The target is a bacterial HEPN domain-containing protein.

Target sequence: MLKHAKSWLTNLDRASDDRKEHSVRAVRNVIIASRETAVYMRSMKDTGNQSHETEAHLSILWTELSFALQDIGITKLAKRCQIKGMHWANPNHYDEDFLQKADVGLERMEKLANEILVQINR

Starting minibinder sequence: ESFKARFARAFGPAARRLLERARGNRRRAAQFREFFRQLAAMSGDNPEFQRQARRFARRFEALL

Co-folded model of the target and the binder:
Amino acid sequence: MLKHAKSWLTNLDRASDDRKEHSVRAVRNVIIASRETAVYMRSMKDTGNQSHETEAHLSILWTELSFALQDIGITKLAKRCQIKGMHWANPNHYDEDFLQKADVGLERMEKLANEILVQINR
Amino acid sequence: ESFKARFARAFGPAARRLLERARGNRRRAAQFREFFRQLAAMSGDNPEFQRQARRFARRFEALL
């Protein structure tokens, strides 16, 4: 006899195909945003050039993901996306110690997103 | 380039698009208002950043 599933997973299983597809897209977009962020970080490291426009784009990208994840009830990942959005809006304000405590490294974000995708696809 | 101009160039186009999409969507407008309010609150050591973030928050507040 199976034990209880998490409330979010139980609600997703009862959702229409459209709601399930929307949830998969939102979680997959975390992986895409992580990779886009990593590309910018490498470019900045290699060239020494900071782009305020690119950083504002990343800020909004992560913040919109936070809203989408919150809408579908994935609140812990949504909070991490919110922190990434706030970081990129003002990167000089946040040090690496704060970001480490918030557990928002790109590798961690991709791992969490992949674990959720596995659970959604069973 | 002044901080005000740099902030507007970086966030202005995106904020305009978000304002258009938030029109008629009170939840999204409230979410972006809160986002910019939180940015201002966390930036106490940069008064120009706080002022610009609060200005953008008020633009979303006007949609509520």
């Amino acid at each position: 006899m199976l034990k209880h599933a998490k409330s979010w997973l139980t609600n997703l299983d009862r959702a229409s195909d459209d709601r399930k597809e929307h949830s998969v897209r939102a979680v997959r977009n975390v992986i895409i945003a992580s990779r886009e962020t990593a590309v910018y970080m490498r470019s900045m490291k290699d060239t020494g050039n900071q782009s305020h426009e690119t950083e504002a784009h990343l800020s909004i990208l992560w913040t919109e993901l936070s809203f989408a994840l919150q809408d579908i009830g994935i609140t812990k990942l949504a909070k991490r996306c919110q922190i990434k959005g706030m970081h990129w809006a003002n990167p000089n304000h946040y040090d690496e110690d704060f970001l480490q405590k918030a557990d928002v490294g790109l590798e961690r974000m991709e791992k969490l997103a992949n674990e959720i995708l596995v659970q959604i696809n069973r | 380039e002044s901080f005000k101009a740099r902030f507007a160039r970086a966030f202005g186009p995106a904020a305009r698009r978000l304002l258009e999409r938030a029109r008629g969507n009170r939840r999204r407008a409230a979410q972006f208002r809160e986002f910019f309010r939180q940015l201002a609150a966390m930036s106490g050591d940069n008064p120009e950043f706080q002022r610009q973030a609060r200005r953008f928050a008020r633009r979303f507040e006007a949609l509520l």

All structures and binding effects described here are predicted by computation rather than measured in a laboratory.

The first variant changes L to Y at position 18, in the binder's first helix, where the leucine rests against I60 and E64 of the target. In terms of predicted binding, the mutation makes the binder inferior to the starting design, which remains the incumbent, the best design so far. The variant cannot be placed reliably on the target, so its contacts are unknown. A rigid ring with a polar tip may fit poorly in a space that suits leucine.

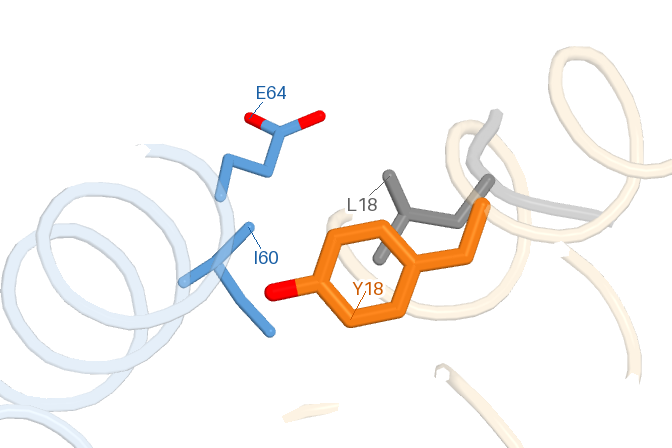
L to Y at position 18, overlaid on the incumbent's pose, with the old side chain in gray, the new one in orange and target residues I60 and E64 in blue. Each close-up shows one of several predicted models, with close polar atoms joined by dashes; only those that persist from model to model count as bonds in the text.

In the binder's second helix, Q31 lies against the target's F67. When Q to D at position 31 is introduced into the incumbent, binding is predicted to weaken, and the glutamine stays. No dependable structure of the complex emerges. Aspartate is shorter and would bring a negative charge near the target's D71, so lost packing and repulsion are both plausible causes.

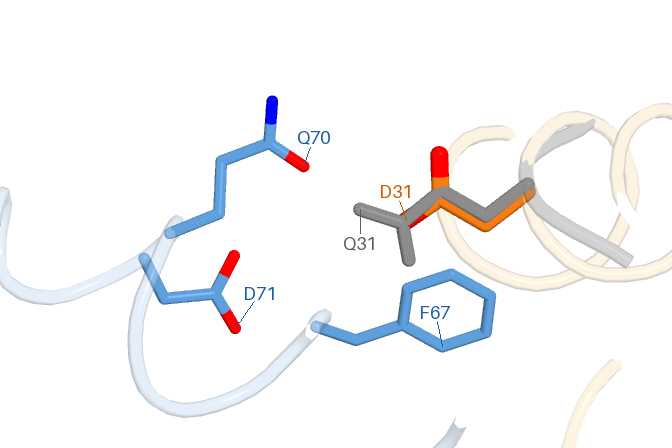
Q to D at position 31, overlaid on the incumbent's pose, with target residues F67, Q70 and D71.

A turn away on the same helix, R27 forms a salt bridge with the target's D71. If the binder takes on R to M at position 27, its engagement with the target is expected to be impaired, so the incumbent stands. How this variant would sit is uncertain. Methionine keeps a long, flexible chain but has no charge to pair with a carboxylate, which suggests that the charge is what matters here.

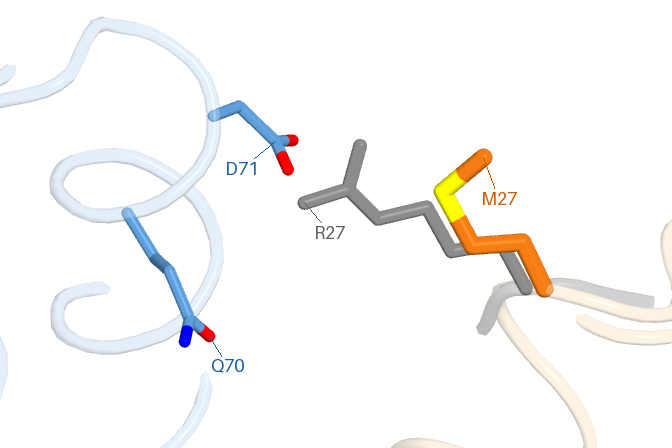
R to M at position 27, overlaid on the incumbent's pose, with target residues Q70 and D71.

The next variant returns to the glutamine beside the target's F67, with Q to Y at position 31. Should this mutation be adopted, the target is predicted to be held more weakly, and it is set aside. Two aromatic rings might in principle stack, but there is no trustworthy pose to show that they do. Since aspartate also ranks lower, the position may prefer the moderate size and neutral, flexible amide of glutamine.

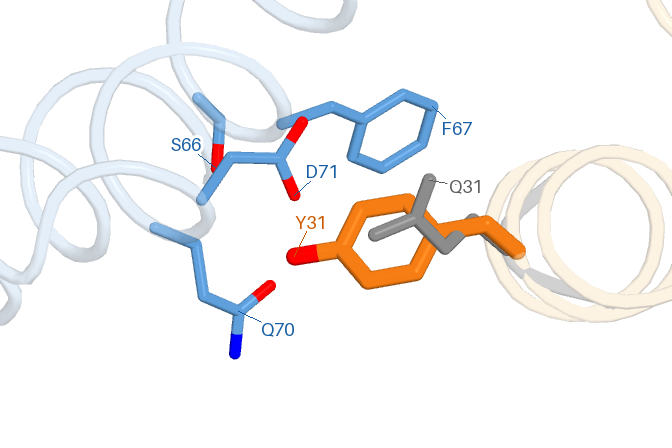
Q to Y at position 31, overlaid on the incumbent's pose, with target residues S66, F67, Q70 and D71.

F11, on the binder's first helix, covers a nonpolar patch formed by the target's A56, I60 and A89. Modelling suggests that F to S at position 11 hinders recognition of the target, and the phenylalanine is retained. The variant's binding geometry is unresolved, but a small polar serine would probably leave much of that patch uncovered, giving up the benefit of burying it away from water.

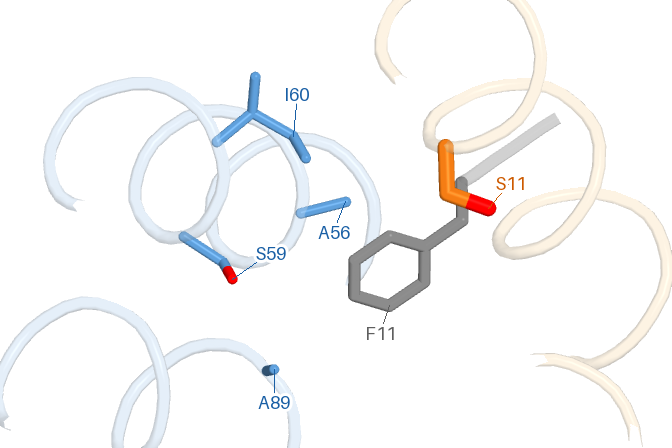
F to S at position 11, with target residues A56, S59, I60 and A89.

S43 sits in a binder loop and only grazes the target's N90. With S to L at position 43 in place, the target is predicted to be engaged less well than by the incumbent, which is kept. The calculation settles on no reliable arrangement of the two proteins. One possibility is that a hydrophobic side chain is a poor match for the polar surroundings of the target's N90 and H93.

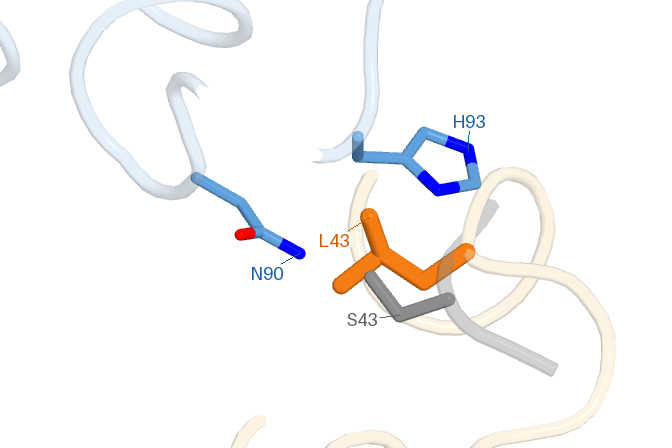
S to L at position 43, with target residues N90 and H93.

Another variant changes F to D at position 3, near the start of the binder's first helix, where the phenylalanine makes no consistent contact with the target. In computed binding, this variant is far superior, and it becomes the incumbent. D3 forms a hydrogen bond to the target's H52. Elsewhere, the binder's F7 settles against the target's H52 and A89, and the binder's M42 against the target's H93. The likely gain is that an unused hydrophobic group gives way to a polar partner for histidine, which may also help to seat this end of the helix.

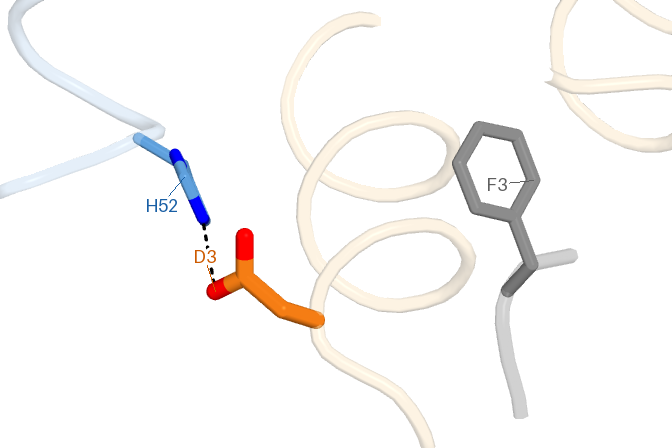
F to D at position 3, with the earlier binder overlaid on the new pose beside target residue H52.

Farther along the first helix, the small A14 makes only glancing contact with the target's I60. When A to L at position 14 is introduced, predicted binding is greatly weakened, and the alanine stays. The leucine reaches the target's A56, and the binder's M42 gains a backbone hydrogen bond to the target's H93. However, the binder's D3 loses its hydrogen bond to the target's H52, and the binder's F32 leaves the target's T63. The extra bulk seems to act as a wedge, making a local contact at the expense of others.

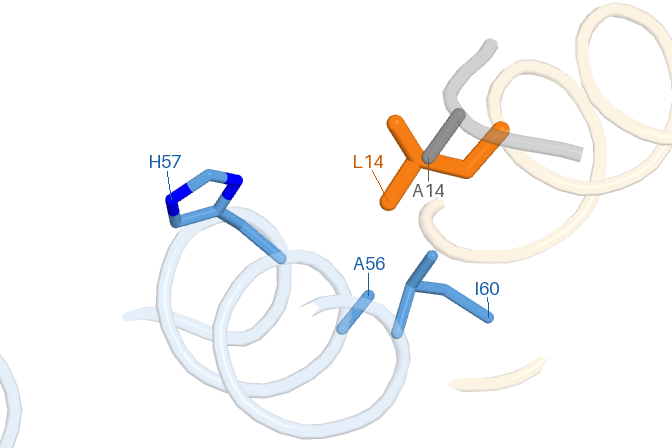
A to L at position 14, with target residues A56, H57 and I60.

The neighbouring binder residue, P13, has no lasting contact with the target. If the binder takes on P to R at position 13, its engagement is expected to be enhanced, and this mutation is carried forward alongside D3. The arginine forms a salt bridge with the target's E53, which probably accounts for the gain. Removing a proline may also steady the helix, although this variant cannot separate the two effects.

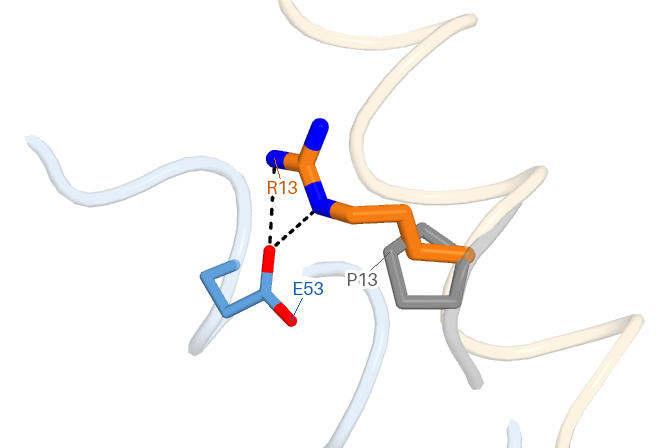
P to R at position 13, with target residue E53.

On the binder's second helix, F32 spreads across the target's T63, E64 and F67. Should F to L at position 32 be adopted, the modelled hold on the target becomes much weaker, so the incumbent is unchanged. Of those partners, leucine keeps only F67. The binder's F11 also loses the target's S59 and A89, while the binder's F7 picks up the target's E55 and A56. The broad ring appears to set how both helices lie, a role that a smaller hydrophobic side chain does not fill.

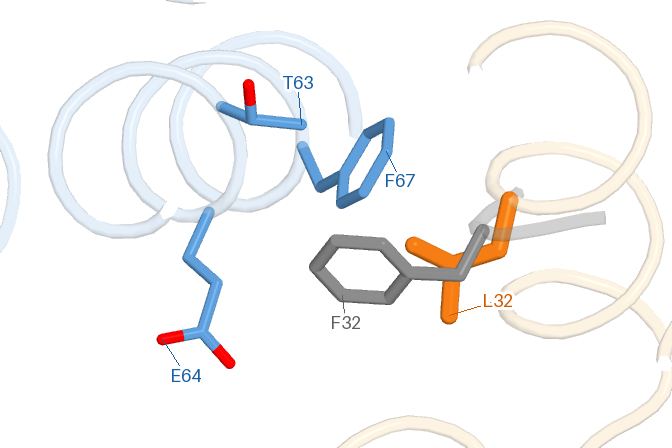
F to L at position 32, with target residues T63, E64 and F67.

The mutation D to I at position 3 replaces the aspartate that leans on the target's H52 and hydrogen-bonds to it. The model suggests that this severely hinders recognition, and D3 is kept. Isoleucine just brushes the histidine, and its side chain cannot form a hydrogen bond. With both phenylalanine and isoleucine ranking far below aspartate, the polar interaction is the likely source of this position's value.

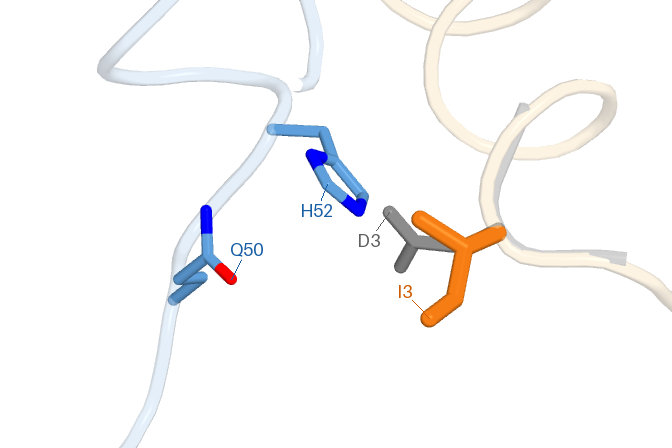
D to I at position 3, with target residues Q50 and H52.

The binder's loop serine, still in slight contact with the target's N90, is varied again. With S to Q at position 43 in place, the target is predicted to be engaged about as well as by the incumbent, and the serine remains. Q43 makes hydrogen bonds involving the backbone with the target's N90 and H93. These bring no evident advantage, perhaps because they merely replace bonds to water.

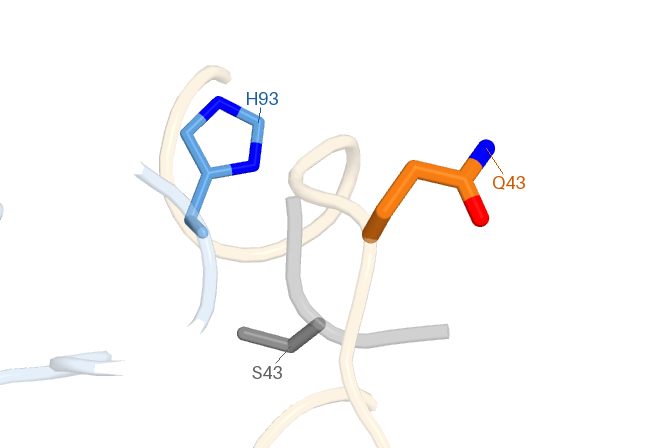
S to Q at position 43, with the earlier binder overlaid on the new pose beside target residue H93.

The same serine at the edge of the target's N90 is next changed by S to F at position 43. In terms of predicted binding, this leaves the binder far inferior to the incumbent, and it is not adopted. The ring lies against the target's A89 and N90, but the binder's A10 loses touch with the target's H52. Accommodating the ring may shift the whole binder. Taken with leucine and glutamine, the result suggests that this loop accepts polar side chains more readily than large hydrophobic ones.

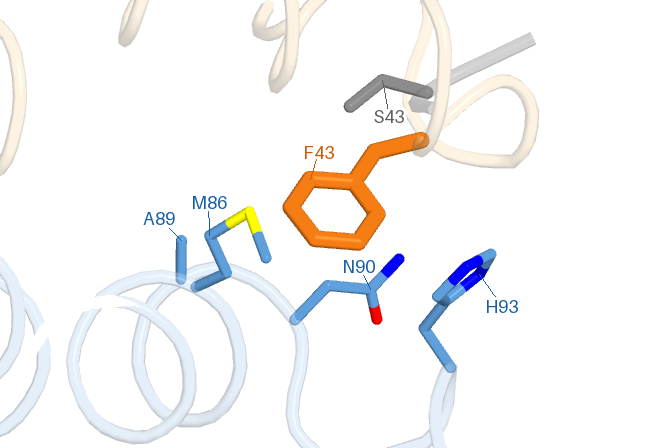
S to F at position 43, with target residues M86, A89, N90 and H93.

Q38, in the binder's second helix, hydrogen-bonds to the target's Q82 and rests on its M86. When Q to M at position 38 is introduced, computed binding is sharply weakened, so the glutamine stays. Methionine preserves the contact with M86 but not the bond to Q82, and the binder's D3 also loses its bond to the target's H52. A new contact between the binder's F7 and the target's E55 evidently does not compensate. As the two side chains are similar in size, the amide is probably the important difference.

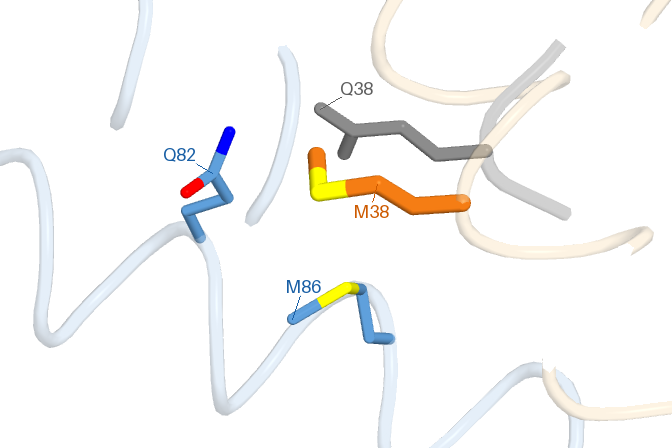
Q to M at position 38, with target residues Q82 and M86.

Near the end of the binder's first helix, A22 makes no regular contact with the target. If the binder takes on A to L at position 22, its engagement is predicted to be enhanced, and this variant becomes the incumbent. The leucine itself only skims the target's E64. The binder's F32 gains contact with the target's I60, while the binder's Q38 loses its hydrogen bond to the target's Q82, so that bond appears not to be indispensable. These contacts do not clearly explain the gain, though leucine may adjust the packing between the binder's helices.

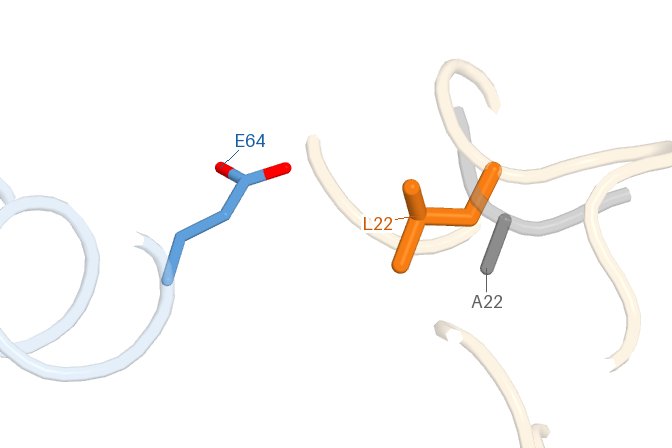
A to L at position 22, with target residue E64.

Beside it, the binder's R21 forms a salt bridge with the target's E64. Should R to K at position 21 be adopted, the target is expected to be held about equally tightly, and the arginine is left in place. Lysine makes the same salt bridge, which suggests that a positive charge on a long side chain is sufficient here.

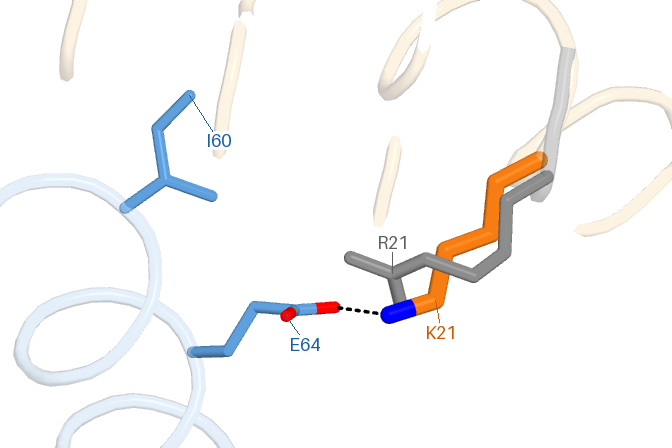
R to K at position 21, with target residues I60 and E64.

The best design of the series combines F to D at position 3, P to R at position 13 and A to L at position 22. It ranks far above the starting design in predicted binding, and its interface is modelled with confidence.

Final binder sequence: ESDKARFARAFGRAARRLLERLRGNRRRAAQFREFFRQLAAMSGDNPEFQRQARRFARRFEALL

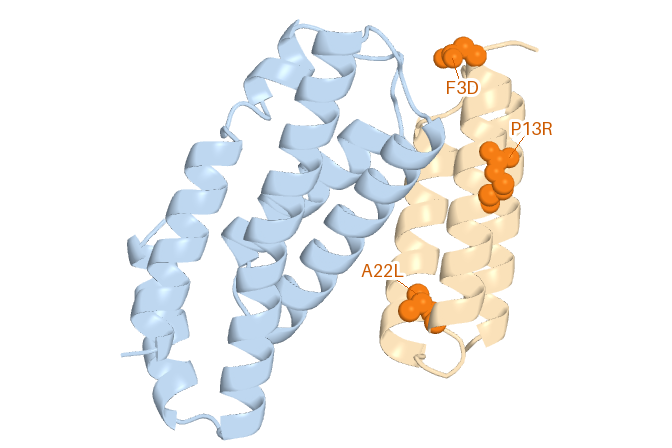
The whole final complex, with the target in pale blue, the binder in pale orange and the side chains that differ from the start as orange spheres.

Against this target, the predictions favor a hydrophobic centre supplied by two helices. The binder's F11 covers the target's A56, S59, I60 and A89, and the binder's F32 spans the target's I60, T63, E64 and F67. Both positions do better with the aromatic ring than with the smaller replacement tried. Leucine suits binder position 18, against the target's I60, and position 22 at the margin. The binder's F7, F35, L39 and M42 extend the packing toward the target's M86, A89 and P91, although no variant tests them.

Around that centre, the predictions favor matched polar partners: aspartate at binder position 3 for the target's H52, arginine at 13 for its E53, arginine or lysine at 21 for its E64, and arginine at 27 for its D71. Glutamine is preferred at binder positions 31 and 38, a small residue at 14, and serine or glutamine at 43. The changes to avoid are shrinking the central rings, adding bulk at 14 or 18, placing an acid or a ring at 31, and trading a polar residue at 3, 27, 38 or 43 for a hydrophobic one. In these models, a new contact is of little use when the rest of the interface is disturbed to make room for it.